Mutating a nanobody against olivetolic acid cyclase

The nanobody covered a largely helical surface of olivetolic acid cyclase from Cannabis sativa, where aliphatic and aromatic side chains lay among polar ones. All structures and binding outcomes here were computed, and none was measured.

Target sequence: MAVKHLIVLKFKDEITEAQKEEFFKTYVNLVNIIPAMKDVYWGKDVTQKNKEEGYTHIVEVTFESVETIQDYIIHPAHVGFGDVYRSFWEKLLIFDYTPRK

Starting nanobody: EVQLVESGGGLVQPGGSLRLSCAASGGDSSMDNSGWFRQAPGKEREFVAAIFSIRSGTAYADSVKGRFTISADNSKNTAYLQMNSLKPEDTAVYYCAKFGTGGKMDWGQGTLVTVSS

The two are predicted to dock like this:
Amino acid sequence: MAVKHLIVLKFKDEITEAQKEEFFKTYVNLVNIIPAMKDVYWGKDVTQKNKEEGYTHIVEVTFESVETIQDYIIHPAHVGFGDVYRSFWEKLLIFDYTPRK
Amino acid sequence: EVQLVESGGGLVQPGGSLRLSCAASGGDSSMDNSGWFRQAPGKEREFVAAIFSIRSGTAYADSVKGRFTISADNSKNTAYLQMNSLKPEDTAVYYCAKFGTGGKMDWGQGTLVTVSS
């Protein structure tokens, strides 16, 4: 069953818009490296209903199963991405779910 | 439109070294967001190494970590893979790739590396 991996981000105040764009460009390219990742989308919060919480951006990745999320988590390219970019975010919310109609 | 040309492959003894190059031309030719993949006969293409544009971060497959080093020289629009302590299991066609926006990839034609005792 397909699983959606959602990451809601608050960047540290010192991170520039150019750095945020490179962050997402680099993350999106992981789909080319990590077979488990099927799709990736990202965007800014357009309604800002939760502005006081500080989160501004979301990433959505599709996996074929919970097992393939584990393959992604341990993949050297994902680990390397984290090593480079963990200093960019102040906090994350991560949610994994199986879409229901 | 970017074109990628690999070079540096060949026949080498176990324990030997090779340096692969991937030169980019046309379009956006920077190689600071790029990688190397390989495909042995009868096997799926597998990830070898990547370099990321911000902070020049790197990642390696476990099977090559400590033996291979990826680098890029944007002044020459070229990515490199230094391969040391080569083993017969490293025998494969090596492909370079440039990572683009939205998951787009540009691929080279490949260069053969044969490691035989």
């Amino acid at each position: 069953m397909a699983v959606k991996h959602l990451i809601v981000l608050k960047f540290k105040d010192e991170i520039t818009e150019a750095q945020k764009e490179e962050f997402f460009k680099t993350y999106v390219n992981l789909v080319n490296i990590i077979p488990a990742m099927k799709d990736v989308y990202w965007g800014k919060d357009v309604t800002q209903k939760n502005k006081e919480e500080g989160y501004t951006h979301i990433v959505e990745v599709t996996f074929e199963s919970v097992e393939t999320i584990q393959d992604y988590i341990i993949h050297p390219a994902h680990v390397g991405f984290g090593d480079v970019y963990r200093s960019f975010w102040e906090k994350l919310l991560i949610f994994d779910y199986t879409p229901r109609k | 439109e970017v074109q990628l040309v690999e070079s540096g492959g060949g026949l080498v003894q176990p324990g030997g070294s090779l340096r692969l190059s991937c030169a980019a031309s046309g379009g956006d030719s920077s190689m600071d967001n790029s990688g190397w993949f390989r495909q042995a006969p009868g096997k799926e293409r597998e990830f070898v190494a990547a370099i990321f544009s911000i902070r020049s971060g790197t990642a390696y497959a476990d099977s090559v970590k400590g033996r291979f080093t990826i680098s890029a020289d944007n002044s020459k629009n070229t990515a490199y893979l230094q391969m040391n302590s080569l083993k017969p299991e490293d025998t494969a066609v090596y492909y370079c790739a440039k990572f683009g926006t939205g998951g787009k990839m540009d691929w080279g034609q490949g260069t053969l590396v044969t490691v035989s005792s």

Residues were numbered sequentially along each chain, not by an antibody scheme. At the start, the binder's CDR2 loop lay against target residues including Glu22, Thr26, Tyr85 and Phe88, while CDR3 met Asn29, Asn32 and Ile33. Framework residues Phe37 and Phe47 also reached target Ile33. Each round mutated the baseline, the best design so far, and mutations were carried forward only if predicted binding improved.

Round 1. Gly100Ala added a methyl group in CDR3, where the glycine had only grazed target Asn29. Predicted binding was unchanged, and the starting design remained the baseline. Ala100 formed a backbone hydrogen bond to Asn29, but this new contact brought no evident net gain.

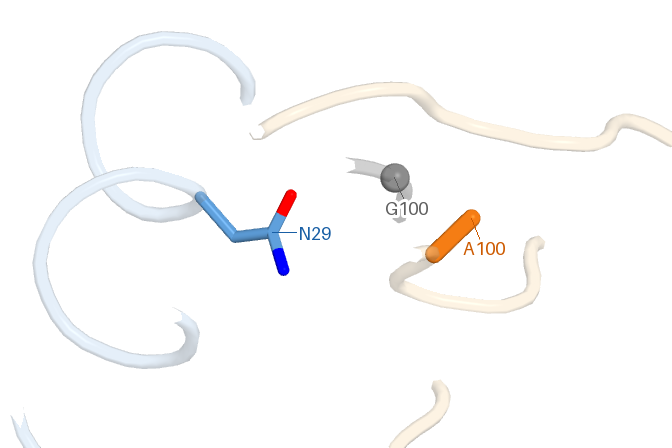
Gly100Ala beside target Asn29, with the old side chain in gray, the new one in orange and target residues in blue. In every panel, a dashed line is a polar contact in that particular model; the text counts only contacts that most of the models share.

Round 2. Gly100Ala was paired with Gly103Ala, also in CDR3. Gly100 had brushed target Asn29, and the backbone of Gly103 had hydrogen-bonded to target Asn32. Again, predicted binding stayed about the same. Both alanines made backbone hydrogen bonds to those respective asparagines, and Ala103 also packed against target Val28. There appeared to be room for both methyl groups.

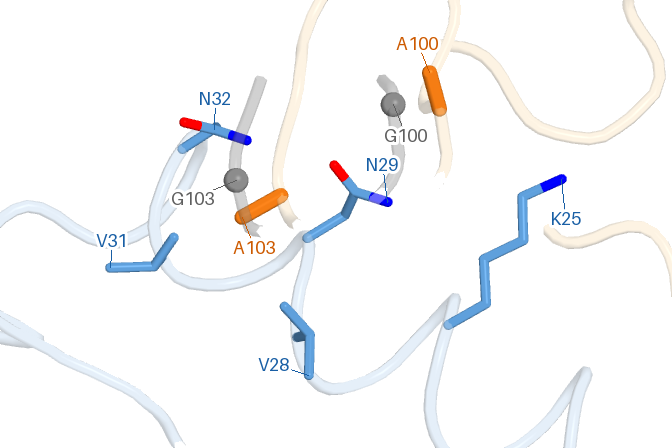
Gly100Ala and Gly103Ala with target Lys25, Val28, Asn29, Val31 and Asn32.

Round 3. Ile54Val shortened a CDR2 side chain that rested on target Glu22, Tyr85 and Phe88, while Gly100Asp placed a charge by target Asn29. The pair was predicted to impair binding. No reliable pose emerged. Valine may have covered the aromatic rings less well, or aspartate may have been costly to shield from water, but the two effects could not be separated.

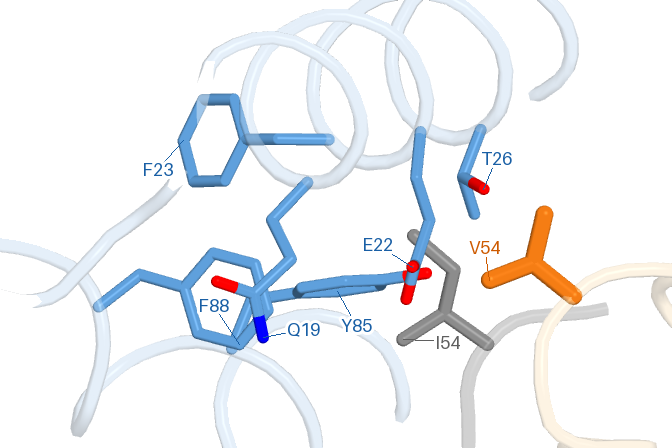
Ile54Val with target Gln19, Glu22, Phe23, Thr26, Tyr85 and Phe88.

Round 4. Arg55Gly removed a CDR2 side chain at a position that hydrogen-bonded to target Ser87, and Phe99Trp enlarged a CDR3 ring lying on target Asn29 and Ile33. Predicted binding was reduced, and the binder could not be placed with confidence. A lost polar contact, a looser loop or an oversized ring could each have contributed.

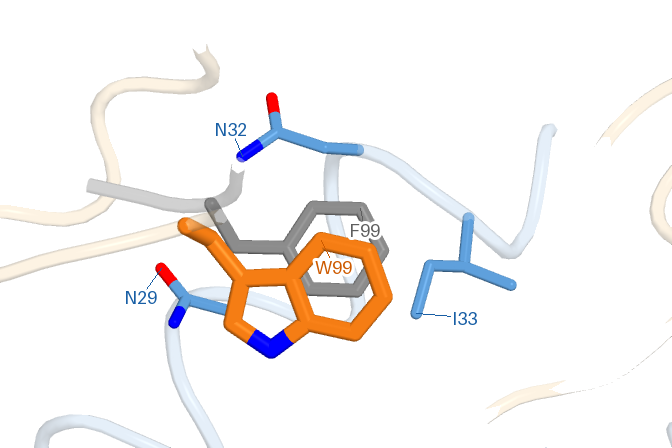
Phe99Trp with target Asn29, Asn32 and Ile33.

Round 5. Phe52Leu and Ser53Ala altered neighbors in CDR2. Phe52 had packed against target Thr26 and Leu30, and Ser53 had hydrogen-bonded to target Glu22. Together they were predicted to impair binding, leaving the pose uncertain. Leucine offers less flat surface than phenylalanine and alanine lacks the hydroxyl, though neither loss was tested alone.

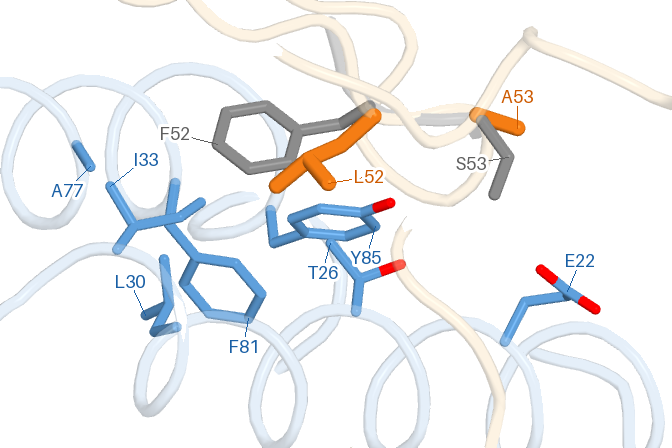
Phe52Leu and Ser53Ala laid onto the earlier design's pose, with target residues including Glu22, Thr26 and Leu30.

Round 6. Gly100Tyr put an aromatic ring on the CDR3 residue that skimmed target Asn29. Predicted binding fell, with no dependable pose. Since alanine had been tolerated here, the likelier problem was the bulky, rigid ring rather than the loss of glycine.

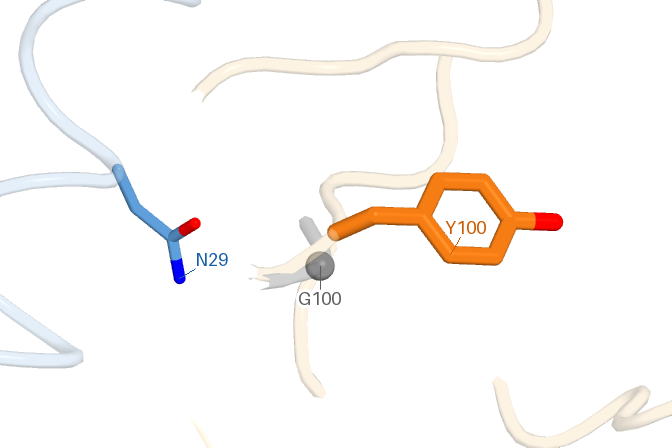
Gly100Tyr beside target Asn29.

Round 7. Gly102Leu introduced a hydrophobic side chain where CDR3 lightly touched target Val28. The mutation was predicted to impair binding, and no convincing complex was found. Although leucine suits a valine partner chemically, the loop may have lacked room for it or needed a backbone shape that glycine adopts more easily.

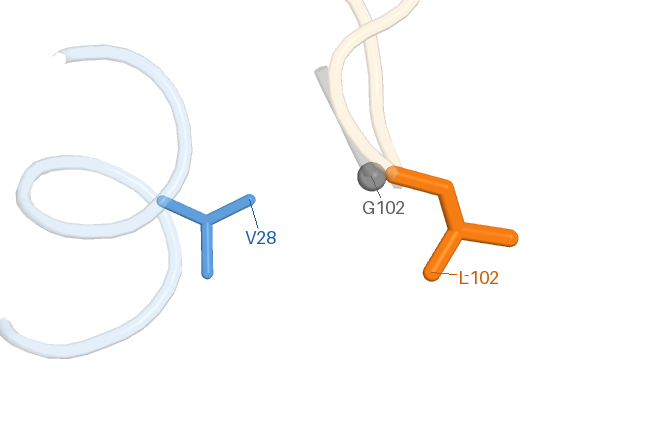
Gly102Leu beside target Val28.

Round 8. Gly103Glu changed the CDR3 residue whose backbone bonded to target Asn32. This reduced predicted binding and left the binder's placement unclear. The alanine in round 2 had sat against target Val28, so a long, charged side chain probably fitted that nonpolar spot poorly.

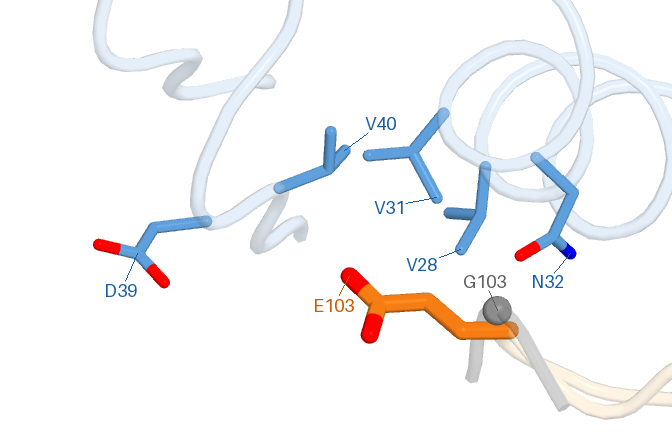
Gly103Glu with target Val28, Val31, Asn32, Asp39 and Val40.

Round 9. Thr101Tyr enlarged a CDR3 residue in marginal contact with target Lys25. Predicted binding was reduced. Tyrosine can lie along a lysine side chain, but no trustworthy pose showed it doing so, and the cause of the loss remained unclear.

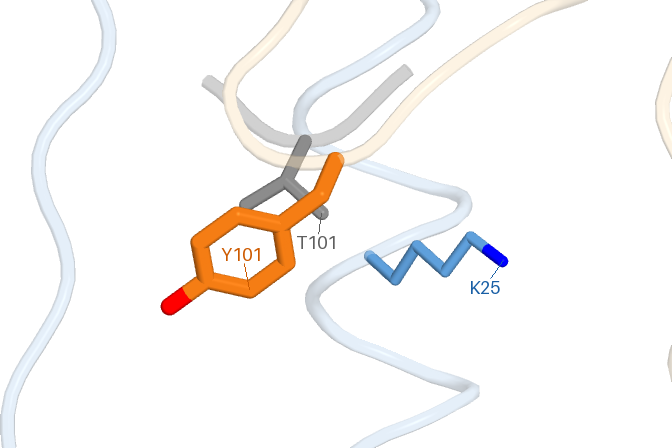
Thr101Tyr beside target Lys25.

Round 10. Phe52Ile was combined with Arg55Gly, replacing the ring on target Thr26 and Leu30 and the hydrogen-bonding partner of target Ser87. The combination was predicted to impair binding and gave no firm pose. Both aliphatic replacements for Phe52 had now coincided with losses, as had both uses of Arg55Gly, but always alongside another mutation.

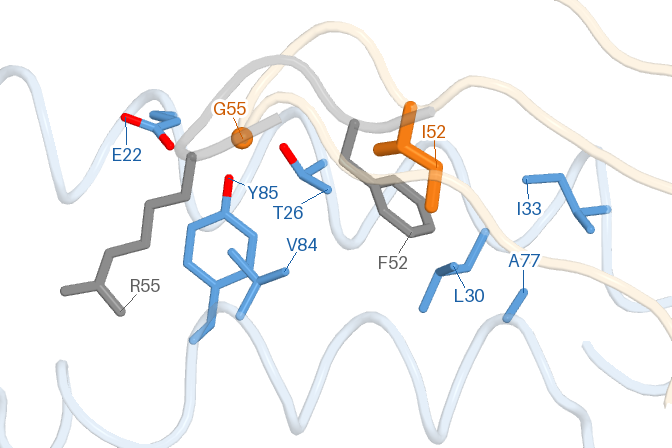
Phe52Ile and Arg55Gly with target Glu22, Thr26, Leu30, Ile33, Ala77, Val84 and Tyr85.

Round 11. Gly100Gln supplied a flexible, neutral amide at the glancing contact with target Asn29. Predicted binding improved, and this variant became the baseline. Gln100 made a backbone hydrogen bond to Asn29, but so had alanine, so the contacts did not explain the gain. Glutamine may have suited the polar surroundings while bending away from clashes more readily than tyrosine.

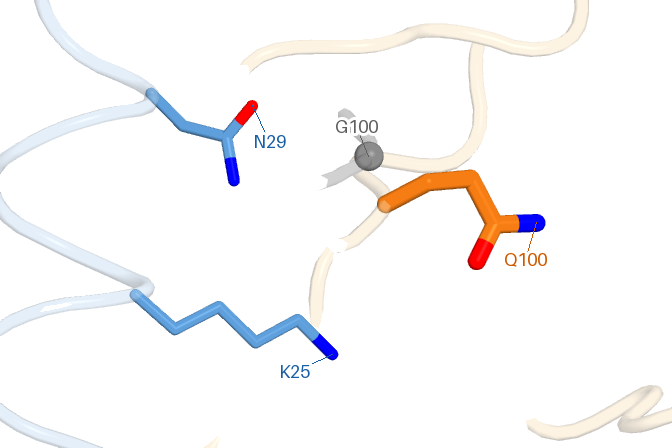
Gly100Gln with target Lys25 and Asn29.

Round 12. On the Gln100 baseline, Gly102Val added a branched side chain at the faint contact with target Val28. It was predicted to impair binding severely, and no credible pose was obtained. With leucine also disfavored, the binder seemed to need glycine's small size or backbone freedom here.

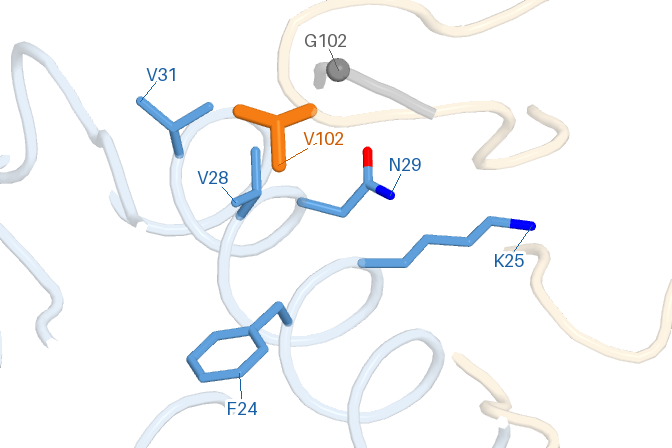
Gly102Val laid onto the earlier design's pose, with target Phe24, Lys25, Val28, Asn29 and Val31.

Round 13. Ile54His replaced the CDR2 residue that packed against target Glu22, Tyr85 and Phe88 and, in this baseline, also made a backbone hydrogen bond to Glu22. Predicted binding dropped sharply, with the pose unresolved. A flat, polar imidazole was probably a poor substitute for isoleucine's hydrocarbon against the two aromatic rings.

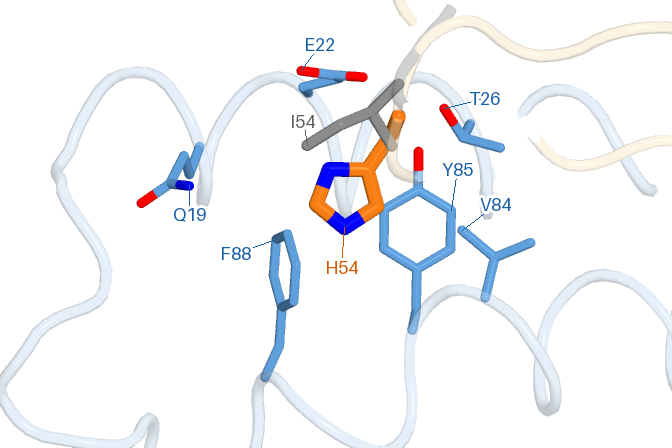
Ile54His laid onto the earlier design's pose, with target Gln19, Glu22, Thr26, Val84, Tyr85 and Phe88.

Round 14. Ser53Pro and Gly103Ala changed the binder residues that hydrogen-bonded to target Glu22 and Asn32, respectively. Predicted binding was greatly improved, and both joined Gln100 in the baseline. Pro53 packed against Glu22 in place of the hydrogen bond, while Ala103 kept its backbone bond to Asn32 and added contact with target Val28. Proline may have stiffened CDR2 in a useful shape as alanine filled a small gap. Neither mutation was tested alone, and Ala103 had been part of a neutral pair in round 2, so the credit could not be divided.

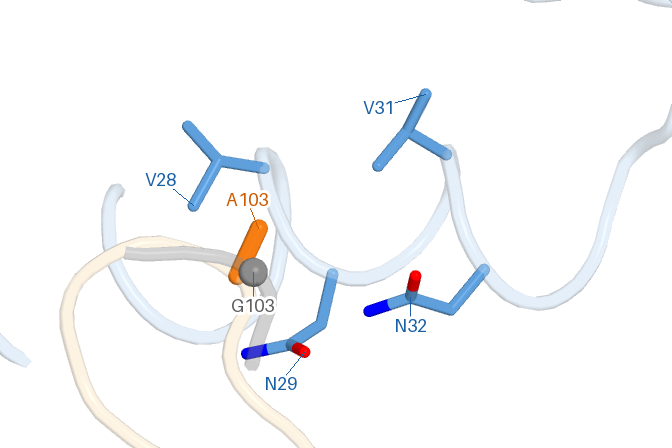
Gly103Ala with target Val28, Asn29, Val31 and Asn32.

Round 15. Asn33Pro altered a CDR1 residue that hydrogen-bonded to target Thr26, and Thr58Leu altered a CDR2 residue just touching target Gly80. Against the new baseline, predicted binding was much reduced, and no pose was well supported. Proline cannot donate a hydrogen bond and may have distorted CDR1, although leucine could also have been responsible.

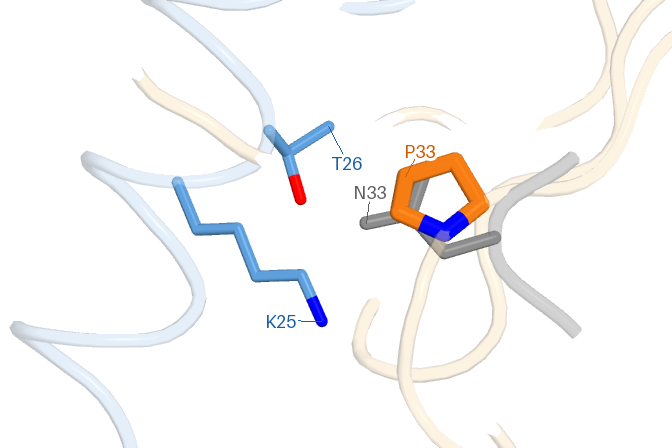
Asn33Pro laid onto the earlier design's pose, with target Lys25 and Thr26.

Round 16. Gly57Asn added a polar side chain where CDR2 passed lightly over target Val84. This was predicted to impair binding strongly, and the binder found no clear position. The amide may have crowded the target helix or met nonpolar surface that offered no hydrogen-bonding partner.

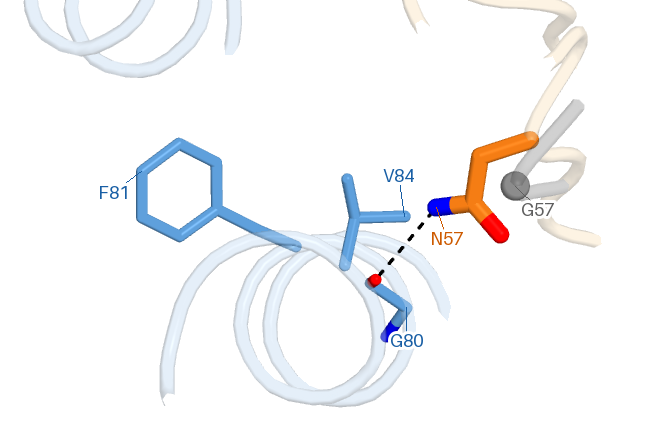
Gly57Asn with target Gly80, Phe81 and Val84.

Round 17. Thr58Leu, at the slight contact with target Gly80, was paired with Gln100Ala, which trimmed the residue whose backbone bonded to target Asn29. A large reduction in predicted binding followed, without a reliable pose. Alanine had done less well than glutamine earlier, but Thr58Leu was shared with round 15, so both remained suspects.

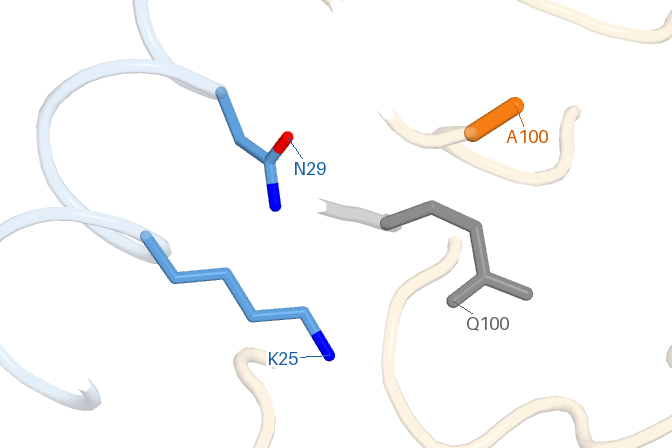
Gln100Ala with target Lys25 and Asn29.

Round 18. Asn33Glu gave a charge to the partner of target Thr26, and Gln100Asn shortened the partner of target Asn29. Predicted binding was far weaker. The binder adopted a different pose, in which Glu33 only grazed target Ile73 and Asn100 only grazed target Ile94. Both original hydrogen bonds were gone, but which mutation drove the shift was unknown.

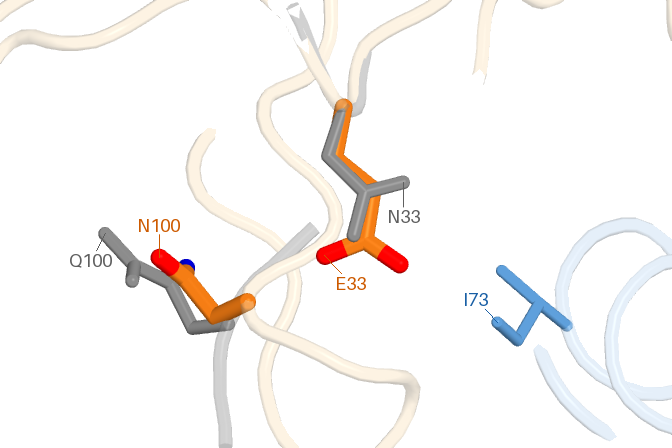
Asn33Glu and Gln100Asn with target Ile73, the old binder laid onto the new pose.

The best design came from round 14 and carried Ser53Pro, Gly100Gln and Gly103Ala. Its predicted binding was greatly improved over the start, though confidence in the modelled interface was only moderate.

Final nanobody: EVQLVESGGGLVQPGGSLRLSCAASGGDSSMDNSGWFRQAPGKEREFVAAIFPIRSGTAYADSVKGRFTISADNSKNTAYLQMNSLKPEDTAVYYCAKFQTGAKMDWGQGTLVTVSS

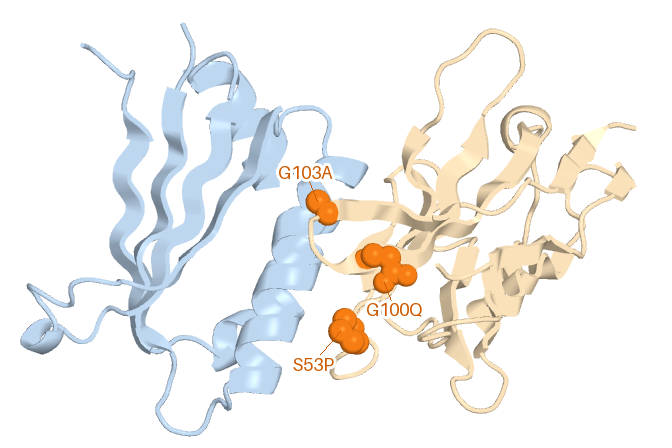
The whole final complex, with the target in pale blue, the binder in pale orange and side chains that differ from the start as orange spheres.

The predictions favored hydrophobic cover from CDR2. In the final model, the binder's Phe52 lay on target Thr26, Gly80, Phe81 and Val84, Ile54 on Val84, Tyr85 and Phe88, Pro53 on Glu22, and Ala59 on Ala77. Of these, Ile54 had the most direct support from a single mutation. Target Ile33 was covered by two binder rings, Phe47 and Phe99, which also reached His75 and Asn29, respectively.

Along the target's polar helix face, the models favored neutral hydrogen-bonding partners: binder Asn33 for Thr26, and backbone bonds from Gln100 to Asn29 and from Ala103 to Asn32, where Met105 also packed. The preferred design paired flexible glutamine at binder position 100 with a small methyl group at 103, against target Val28. The predictions argued for keeping the binder's Gly57 and Gly102, and for avoiding histidine at 54, tyrosine at 100 or 101, and glutamate at 103.